The target is a restriction endonuclease from Bacteroidota, possibly just one domain of it: MKNPKWHRTEIILALELYFDSNRGSIDAKNPKIIELSEVLNALPLFMDRPDTEKFRNPNGVSLKLSNFLAIDPTHNGRGMSSYSKLDKEIFEEFVDDKRRLKEMANHIKQSIKTL

The starting antibody Fv, with its heavy chain (HC) and light chain (LC) each numbered sequentially: VH: EVQLQESGPSLVKPSQTLSLTCSVTGDSVTNRGWSWIRKFPGNKLEYMGYIAKSGTASYHPSLKSRISITRDTSKNQYYLQLNSVTTEDTATYYCASLTLDVWGAGTTVTVSS VL: DIVLTQSPATLSVTPGDSVSLSCRASQSVLNFLHWYQQKSHESPRLLIKYASESVSGIPSRFSGSGSGTDFTLSINSVETEDFGMYFCQQDVSYPDTFGGGTKLEIK

A model of the two together, with the target as the first chain:
């Protein structure tokens, strides 16, 4: 059984990192990608995780950021060829609204830290 | 100060197309996303759709086959088009920016033969 | 779609009473739950954002609590201008959805 598809809030967090000027390279050893993997695993969205080892691990986060490369017209479409409609919709929602993207990402992260 | 004003017909016949305009003042229509929301008799609110800052629209799934939201930068307006209306589409229609919490006054549209 | 269920449908109170309005989500909305007030012949107005954050210009007698699926709007010492409709709204998942509303009315 496959792990669940990415939720809108998870895609928002990944997109915020994708546009971060200090993001660095898109690879599984990048500390910001590792940190995002930990944040995604802490979200209370999916109680059933059929493959916990691969659920939003750093490789999975790296692949999601590569999907944004394929969508992003400023990068010649060099990312992964397989991306979802939701990935593209969220990209287009925020590509010209990065201040709102950052605000929403911060609120998602706050939901983890609130007791 | 951002202000929104709806305009359009108050009466539309069944099977016709409902067309509404939202005029935006105090901000450019390209500076943020904008929504259409309607309130049915009985006080039920429905989020109809959204046009993003990029110009891409997203629609409520139940309306997807007959709704269109567009904008005109030169007129500083955005639009709702709802095709094939029925009496179930009788409602007060609001244009809004939910992020700013700015709403138009609403325009009541009755669908009746 | 995420369904938001508000209860009670109607609350009849005397000015000065303190009340709580409930909103329950069909699945987690995290803290992406917002509260609106709509008085007769007016457009909706945001009261509380992100479950519990205050909104500039809103009286402090309004407060929100909850997370995930269960949320509460509290009004301490209801005033006569508070009567009207109250809606919860989520924007965690598209499409945005509203609750069915709670009517706050004078007893």
């Amino acid at each position: 059984m496959k792990n669940p598809k990415w939720h809108r809030t998870e895609i928002i967090l990944a997109l915020e990192l994708y546009f971060d000027s200090n993001r660095g390279s898109i690879d599984a050893k990048n500390p910001k990608i590792i940190e995002l993997s930990e944040v995604l695993n802490a979200l209370p969205l999916f109680m059933d995780r059929p493959d916990t080892e691969k659920f939003r691990n750093p490789n999975g986060v790296s692949l999601k950021l590569s999907n944004f490369l394929a969508i992003d017209p400023t990068h010649n479409g060099r990312g992964m060829s397989s991306y979802s409609k939701l990935d593209k919709e969220i990209f287009e929602e925020f590509v010209d609204d990065k201040r709102r993207l950052k605000e929403m990402a911060n609120h998602i992260k706050q939901s983890i830290k609130t007791l | 100060e951002v202000q929104l004003q709806e305009s359009g017909p108050s009466l539309v016949k069944p099977s016709q197309t409902l067309s509404l305009t939202c005029s935006v003042t105090g901000d450019s229509v390209t500076n943020r996303g904008w929504s259409w929301i309607r309130k049915f008799p009985g006080n039920k609110l429905e989020y109809m759709g959204y046009i993003a800052k990029s110009g891409t629209a997203s629609y409520h799934p139940s309306l997807k086959s007959r709704i269109s939201i567009t904008r005109d930068t030169s007129k500083n307006q955005y639009y709702l088009q709802l095709n094939s209306v029925t009496t179930e589409d009788t409602a007060t229609y609001y244009c809004a920016s939910l992020t700013l919490d700015v709403w138009g006054a609403g325009t009541t549209v009755t669908v009746s033969s | 779609d995420i369904v938001l269920t508000q209860s009670p449908a109607t609350l009849s109170v005397t000015p000065g009473d303190s009340v709580s309005l409930s909103c329950r989500a069909s699945q987690s909305v995290l803290n992406f739950l917002h509260w609106y007030q709509q008085k007769s012949h007016e457009s909706p107005r945001l009261l509380i954002k992100y479950a519990s954050e205050s909104v500039s210009g809103i009286p402090s007698r309004f407060s929100g609590s909850g997370s995930g699926t269960d949320f509460t709007l509290s009004i301490n010492s209801v005033e006569t201008e508070d009567f009207g409709m109250y809606f919860c709204q989520q924007d965690v998942s598209y499409p945005d959805t509203f609750g069915g509303g709670t009517k706050l009315e004078i007893k």

All structures and binding effects here are computed from models, not measured.

With LC D91N, in CDR-L3, predicted binding goes down sharply. Asp91 only grazes the target's Arg8 and Met104, yet with Asn the model finds no convincing way to dock the antibody. The two side chains are nearly the same size, so the loss may come from removing a negative charge near Arg8.

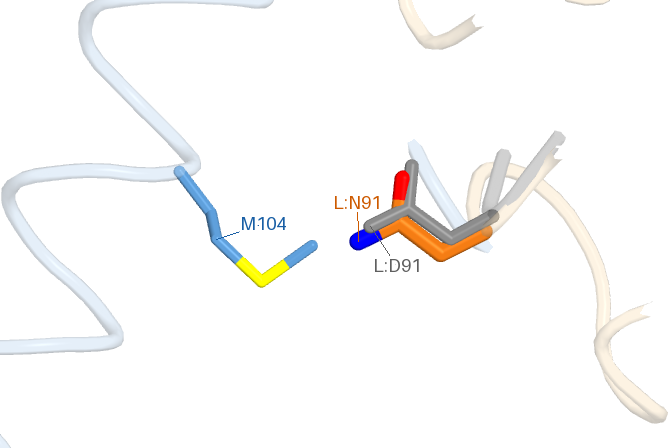
LC D91N near the target's Met104, with the old side chain in gray, the new one in orange and the target in blue. Each close-up shows one of several predicted models, with close polar atoms joined by dashes; the text goes by what most predictions agree on, which may be fewer bonds.

LC S28E, in CDR-L1, gets a favorable call for predicted binding. Ser28 just reaches the target's Pro44, whereas Glu rests against both Pro44 and Leu45. No salt bridge appears, so the longer side chain probably helps by covering more of this nonpolar loop. This design becomes the baseline.

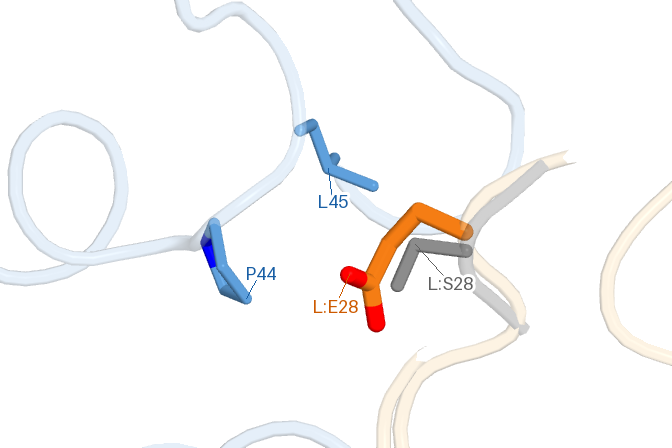
LC S28E with the target's Pro44 and Leu45.

Predicted affinity goes down for the design combining HC Y50E and HC S54T, both in CDR-H2. Tyr50 lightly touches the target's Glu93 and Arg100, while Glu makes no lasting contact. Ser54 hydrogen-bonds to the backbone of the target's Glu92, while Thr only brushes Glu92 and Asp96. The lost bond or the extra negative charge beside an acidic patch could be responsible. Neither substitution is kept.

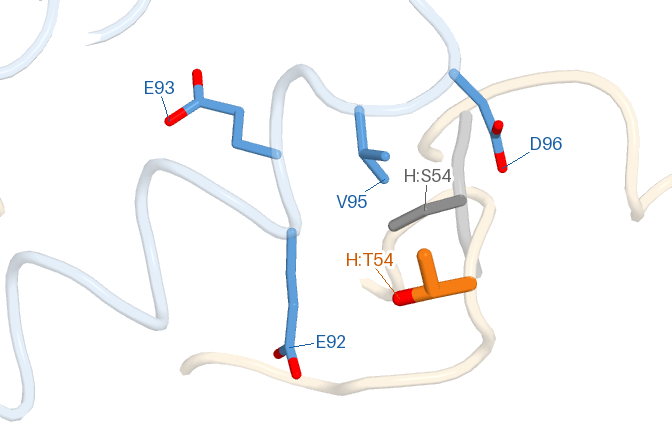
HC S54T with the target's Glu92, Glu93, Val95 and Asp96.

With LC V92W, in CDR-L3, expected binding falls steeply. Val92 sits at the edge of the target's His7, Arg8 and Thr9, and Trp leaves the complex without a reliable modelled arrangement. There is probably too little room for such a large ring, so Val stays.

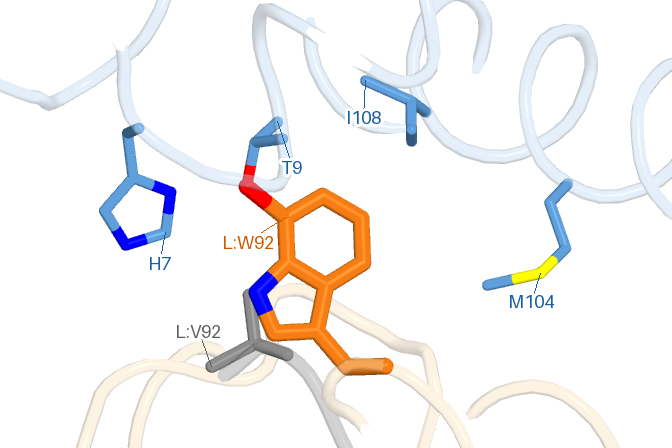
LC V92W with the target's His7, Thr9, Met104 and Ile108.

For LC L30V, in CDR-L1, the prediction is strongly unfavorable. Leu30 nestles against the target's Thr9 and Pro44, and with Val the model cannot settle on a binding position. Val is hydrophobic too, but shorter and branched closer to the backbone, which suggests that this spot needs Leu's reach and shape.

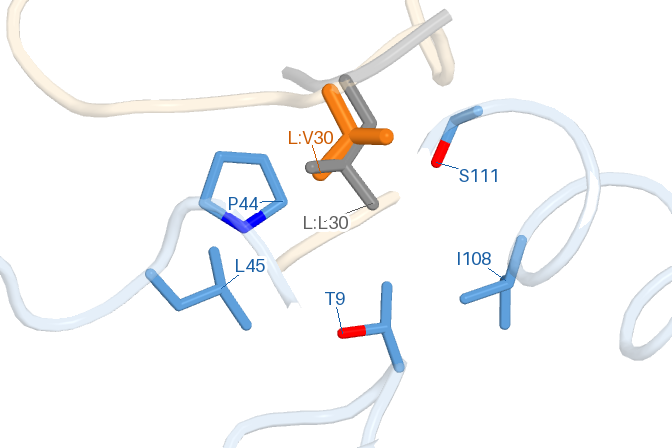
LC L30V with the target's Thr9, Pro44, Leu45, Ile108 and Ser111.

Predicted affinity for the HC K53H design, in CDR-H2, goes down. Lys53 hydrogen-bonds to the backbone of the target's Asp96 and lies against Asp96 and Asp97. His keeps only the packing against Asp96, and HC Ser54 loses its bond to the Glu92 backbone. HC Thr56 gains a hydrogen bond to Glu92 and HC Thr99 leans on Arg100, apparently without making up the difference. Long, positive Lys seems better suited to this acidic loop, and it stays.

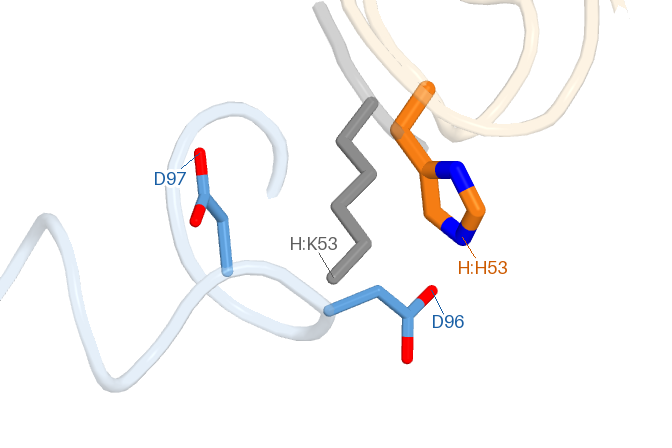
HC K53H with the target's Asp96 and Asp97.

What happens with HC T99N, in CDR-H3, is that predicted binding goes up. Thr99 skims the target's Arg100, and Asn has no persistent contact at all. Elsewhere, HC Leu98 now packs against Arg100 and HC Ser54 against Asp96. The benefit may therefore be indirect, coming from how the loops sit. Asn99 joins the baseline.

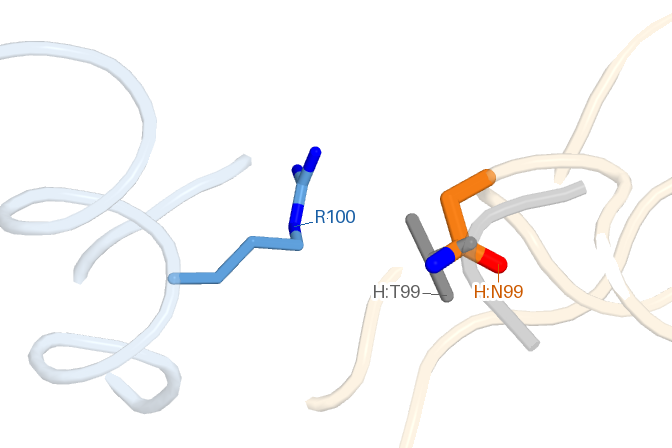
HC T99N with the target's Arg100.

LC Y94R, in CDR-L3, is evaluated next, and the computed effect on binding is favorable. Tyr94 hydrogen-bonds to the target's Arg8 and Glu93 and lies along Arg8. Arg keeps that packing and forms a salt bridge with Glu93. It also brings positive charge close to the target's Arg8 and Arg100, but the salt bridge appears to outweigh the repulsion. Arg94 is carried forward.

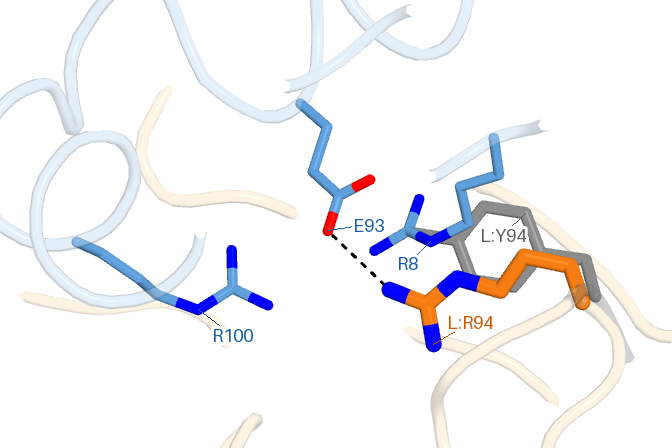
LC Y94R with the target's Arg8, Glu93 and Arg100.

Predicted affinity for the LC L30P design drops a long way. Leu's contacts with the target's Thr9 and Pro44 give way to a complex the model cannot place with confidence. Pro may distort CDR-L1, but it also shares Val's lack of reach, which could account for both results. Leu30 remains.

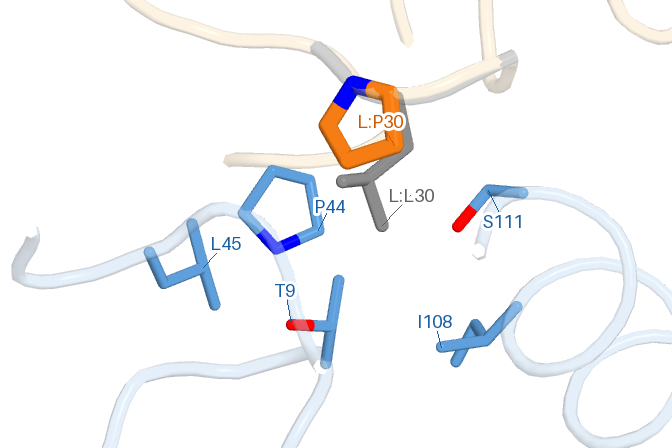
LC L30P with the target's Thr9, Pro44, Leu45, Ile108 and Ser111.

With LC F32Y, in CDR-L1, modelled binding goes down. Phe32 sits against Met104, His107 and Ile108 on a target helix. Tyr retains those contacts and adds a hydrogen bond to the Met104 backbone, so the contacts alone do not explain the decline. Burying a hydroxyl on this largely hydrophobic surface may cost more than the bond returns.

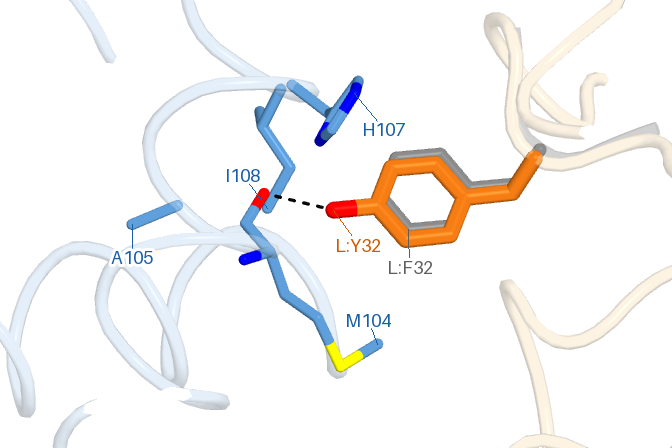
LC F32Y with the target's Met104, Ala105, His107 and Ile108.

The call on LC E28F together with LC D91R is unfavorable for predicted binding. Phe28 keeps Glu's contact with the target's Pro44 but loses Leu45. Arg91, like Asp, only grazes the target's Arg8, though now with the same charge as its neighbor. Either substitution could be the cause, and both are dropped.

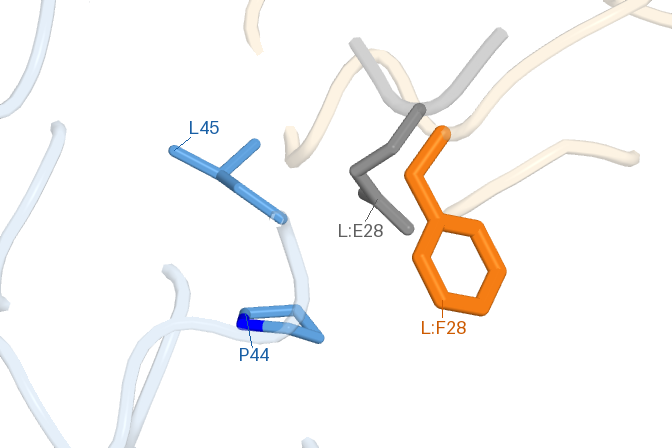
LC E28F with the target's Pro44 and Leu45.

Predicted affinity for LC D91K on its own goes down. Asp and Lys both make only marginal contact with the target's Arg8. Every replacement tried here removes the negative charge, which supports an electrostatic role for Asp91, although charge does not explain why neutral Asn was so disruptive. The baseline keeps Asp.

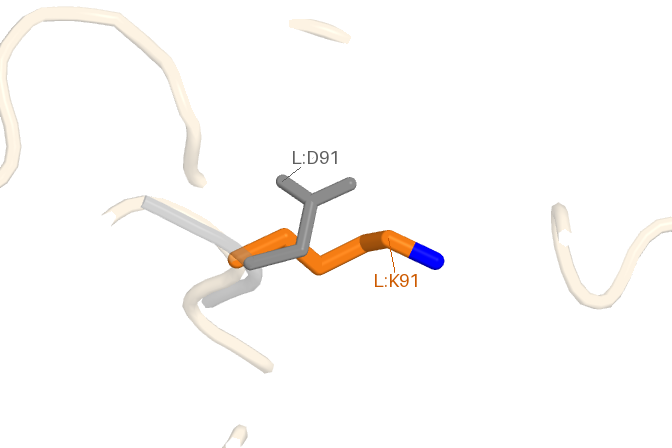
LC D91K, with no target residue close enough to be drawn.

When LC F32L is paired with LC V92A, predicted binding goes up. Leu32 holds on to the target's Met104 and Ile108 while giving up His107, and Ala92 brushes His7, Arg8 and Thr9 just as Val did. Elsewhere, the framework residue LC Lys49 gains a salt bridge with the target's Glu103, and the backbone of LC Asp91 hydrogen-bonds to Arg8, while HC Ser54 loses its packing against Asp96. Smaller side chains may let the light chain settle more snugly, though neither substitution can be credited alone. Both enter the baseline.

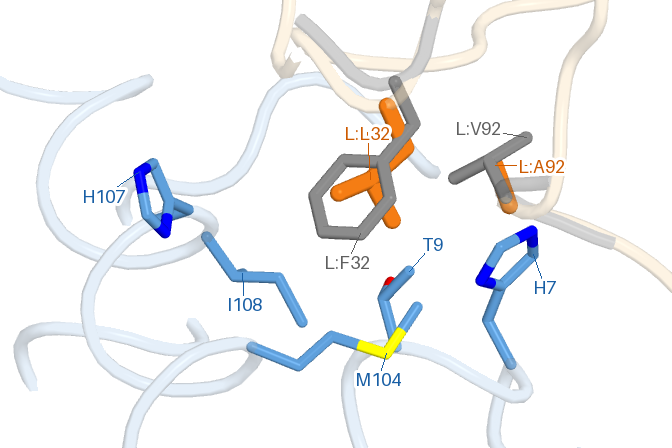
LC F32L and LC V92A with the target's His7, Thr9, Met104, His107 and Ile108.

For LC E28L, the predicted effect on binding is about neutral. Leu covers the target's Pro44 and Leu45 as Glu does, which suggests that reaching both matters more than charge. The baseline retains Glu28.

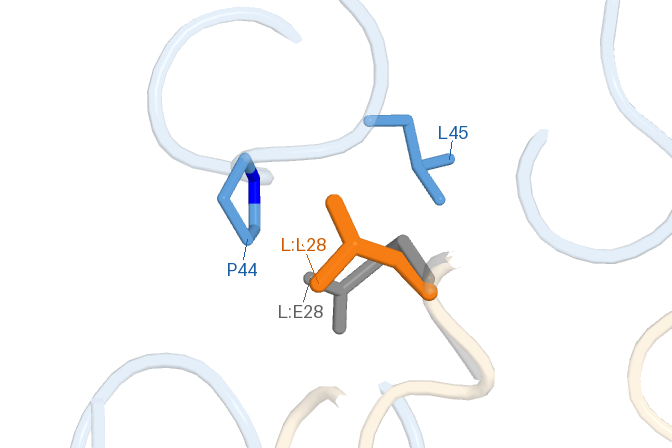
LC E28L with the target's Pro44 and Leu45.

Predicted affinity for the LC A92E design goes down. Where Ala only brushes the target, Glu presses against its His7 and hydrogen-bonds to it. However, three binder residues lose packing: HC Ala52 with Glu93, HC Lys53 with Asp97, and LC Glu28 with Leu45. As with Trp, a larger side chain here seems to disturb the wider fit, so Ala stays.

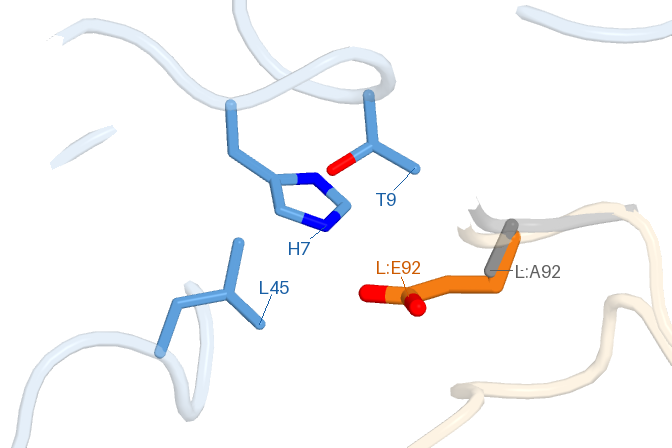
LC A92E with the target's His7, Thr9 and Leu45.

The best design overall carries HC T99N and LC S28E, F32L, V92A and Y94R. It has a confidently modelled interface and is predicted to bind far better than the starting antibody.

Its sequence is: VH: EVQLQESGPSLVKPSQTLSLTCSVTGDSVTNRGWSWIRKFPGNKLEYMGYIAKSGTASYHPSLKSRISITRDTSKNQYYLQLNSVTTEDTATYYCASLNLDVWGAGTTVTVSS VL: DIVLTQSPATLSVTPGDSVSLSCRASQEVLNLLHWYQQKSHESPRLLIKYASESVSGIPSRFSGSGSGTDFTLSINSVETEDFGMYFCQQDASRPDTFGGGTKLEIK

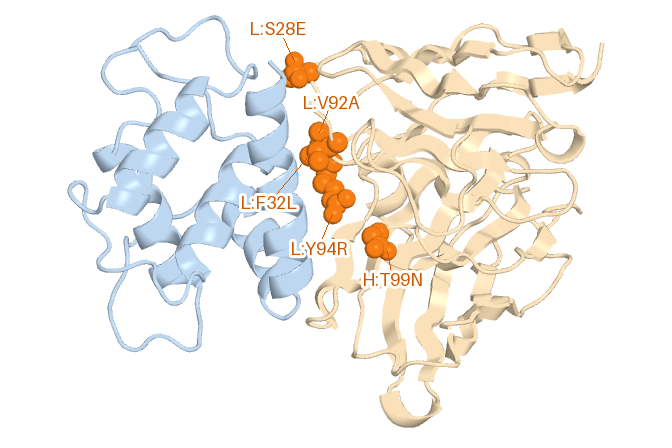
The final complex, with the target in pale blue, the binder in pale orange and the side chains that differ from the start as orange spheres.

Against this target, the predictions favor well-fitted nonpolar contacts from CDR-L1. That means Leu at LC 30 against the target's Thr9, Pro44 and Leu45, and Glu or Leu at LC 28 to span Pro44 and Leu45. LC 32 suits a hydrophobic side chain facing Met104 and Ile108, with Leu favored when paired with Ala at LC 92. Nearby, LC Asn31, Tyr50 and Glu53 engage the target's His107, though they were never varied.

On the charged surfaces, the predictions favor Asp at LC 91 near the target's Arg8, Arg at LC 94 to pair with Glu93, and Lys at HC 53 against Asp96 and Asp97. HC Tyr50 and Ser54 are worth keeping together beside Glu93 and Glu92, and Asn is preferred to Thr at HC 99 despite making no steady contact.

They argue against shortening LC 30, removing the acid at LC 91, adding a hydroxyl at LC 32, or putting a large side chain at LC 92. A new hydrogen bond is not enough by itself: both LC Tyr32 and LC Glu92 gain one and still lower predicted binding.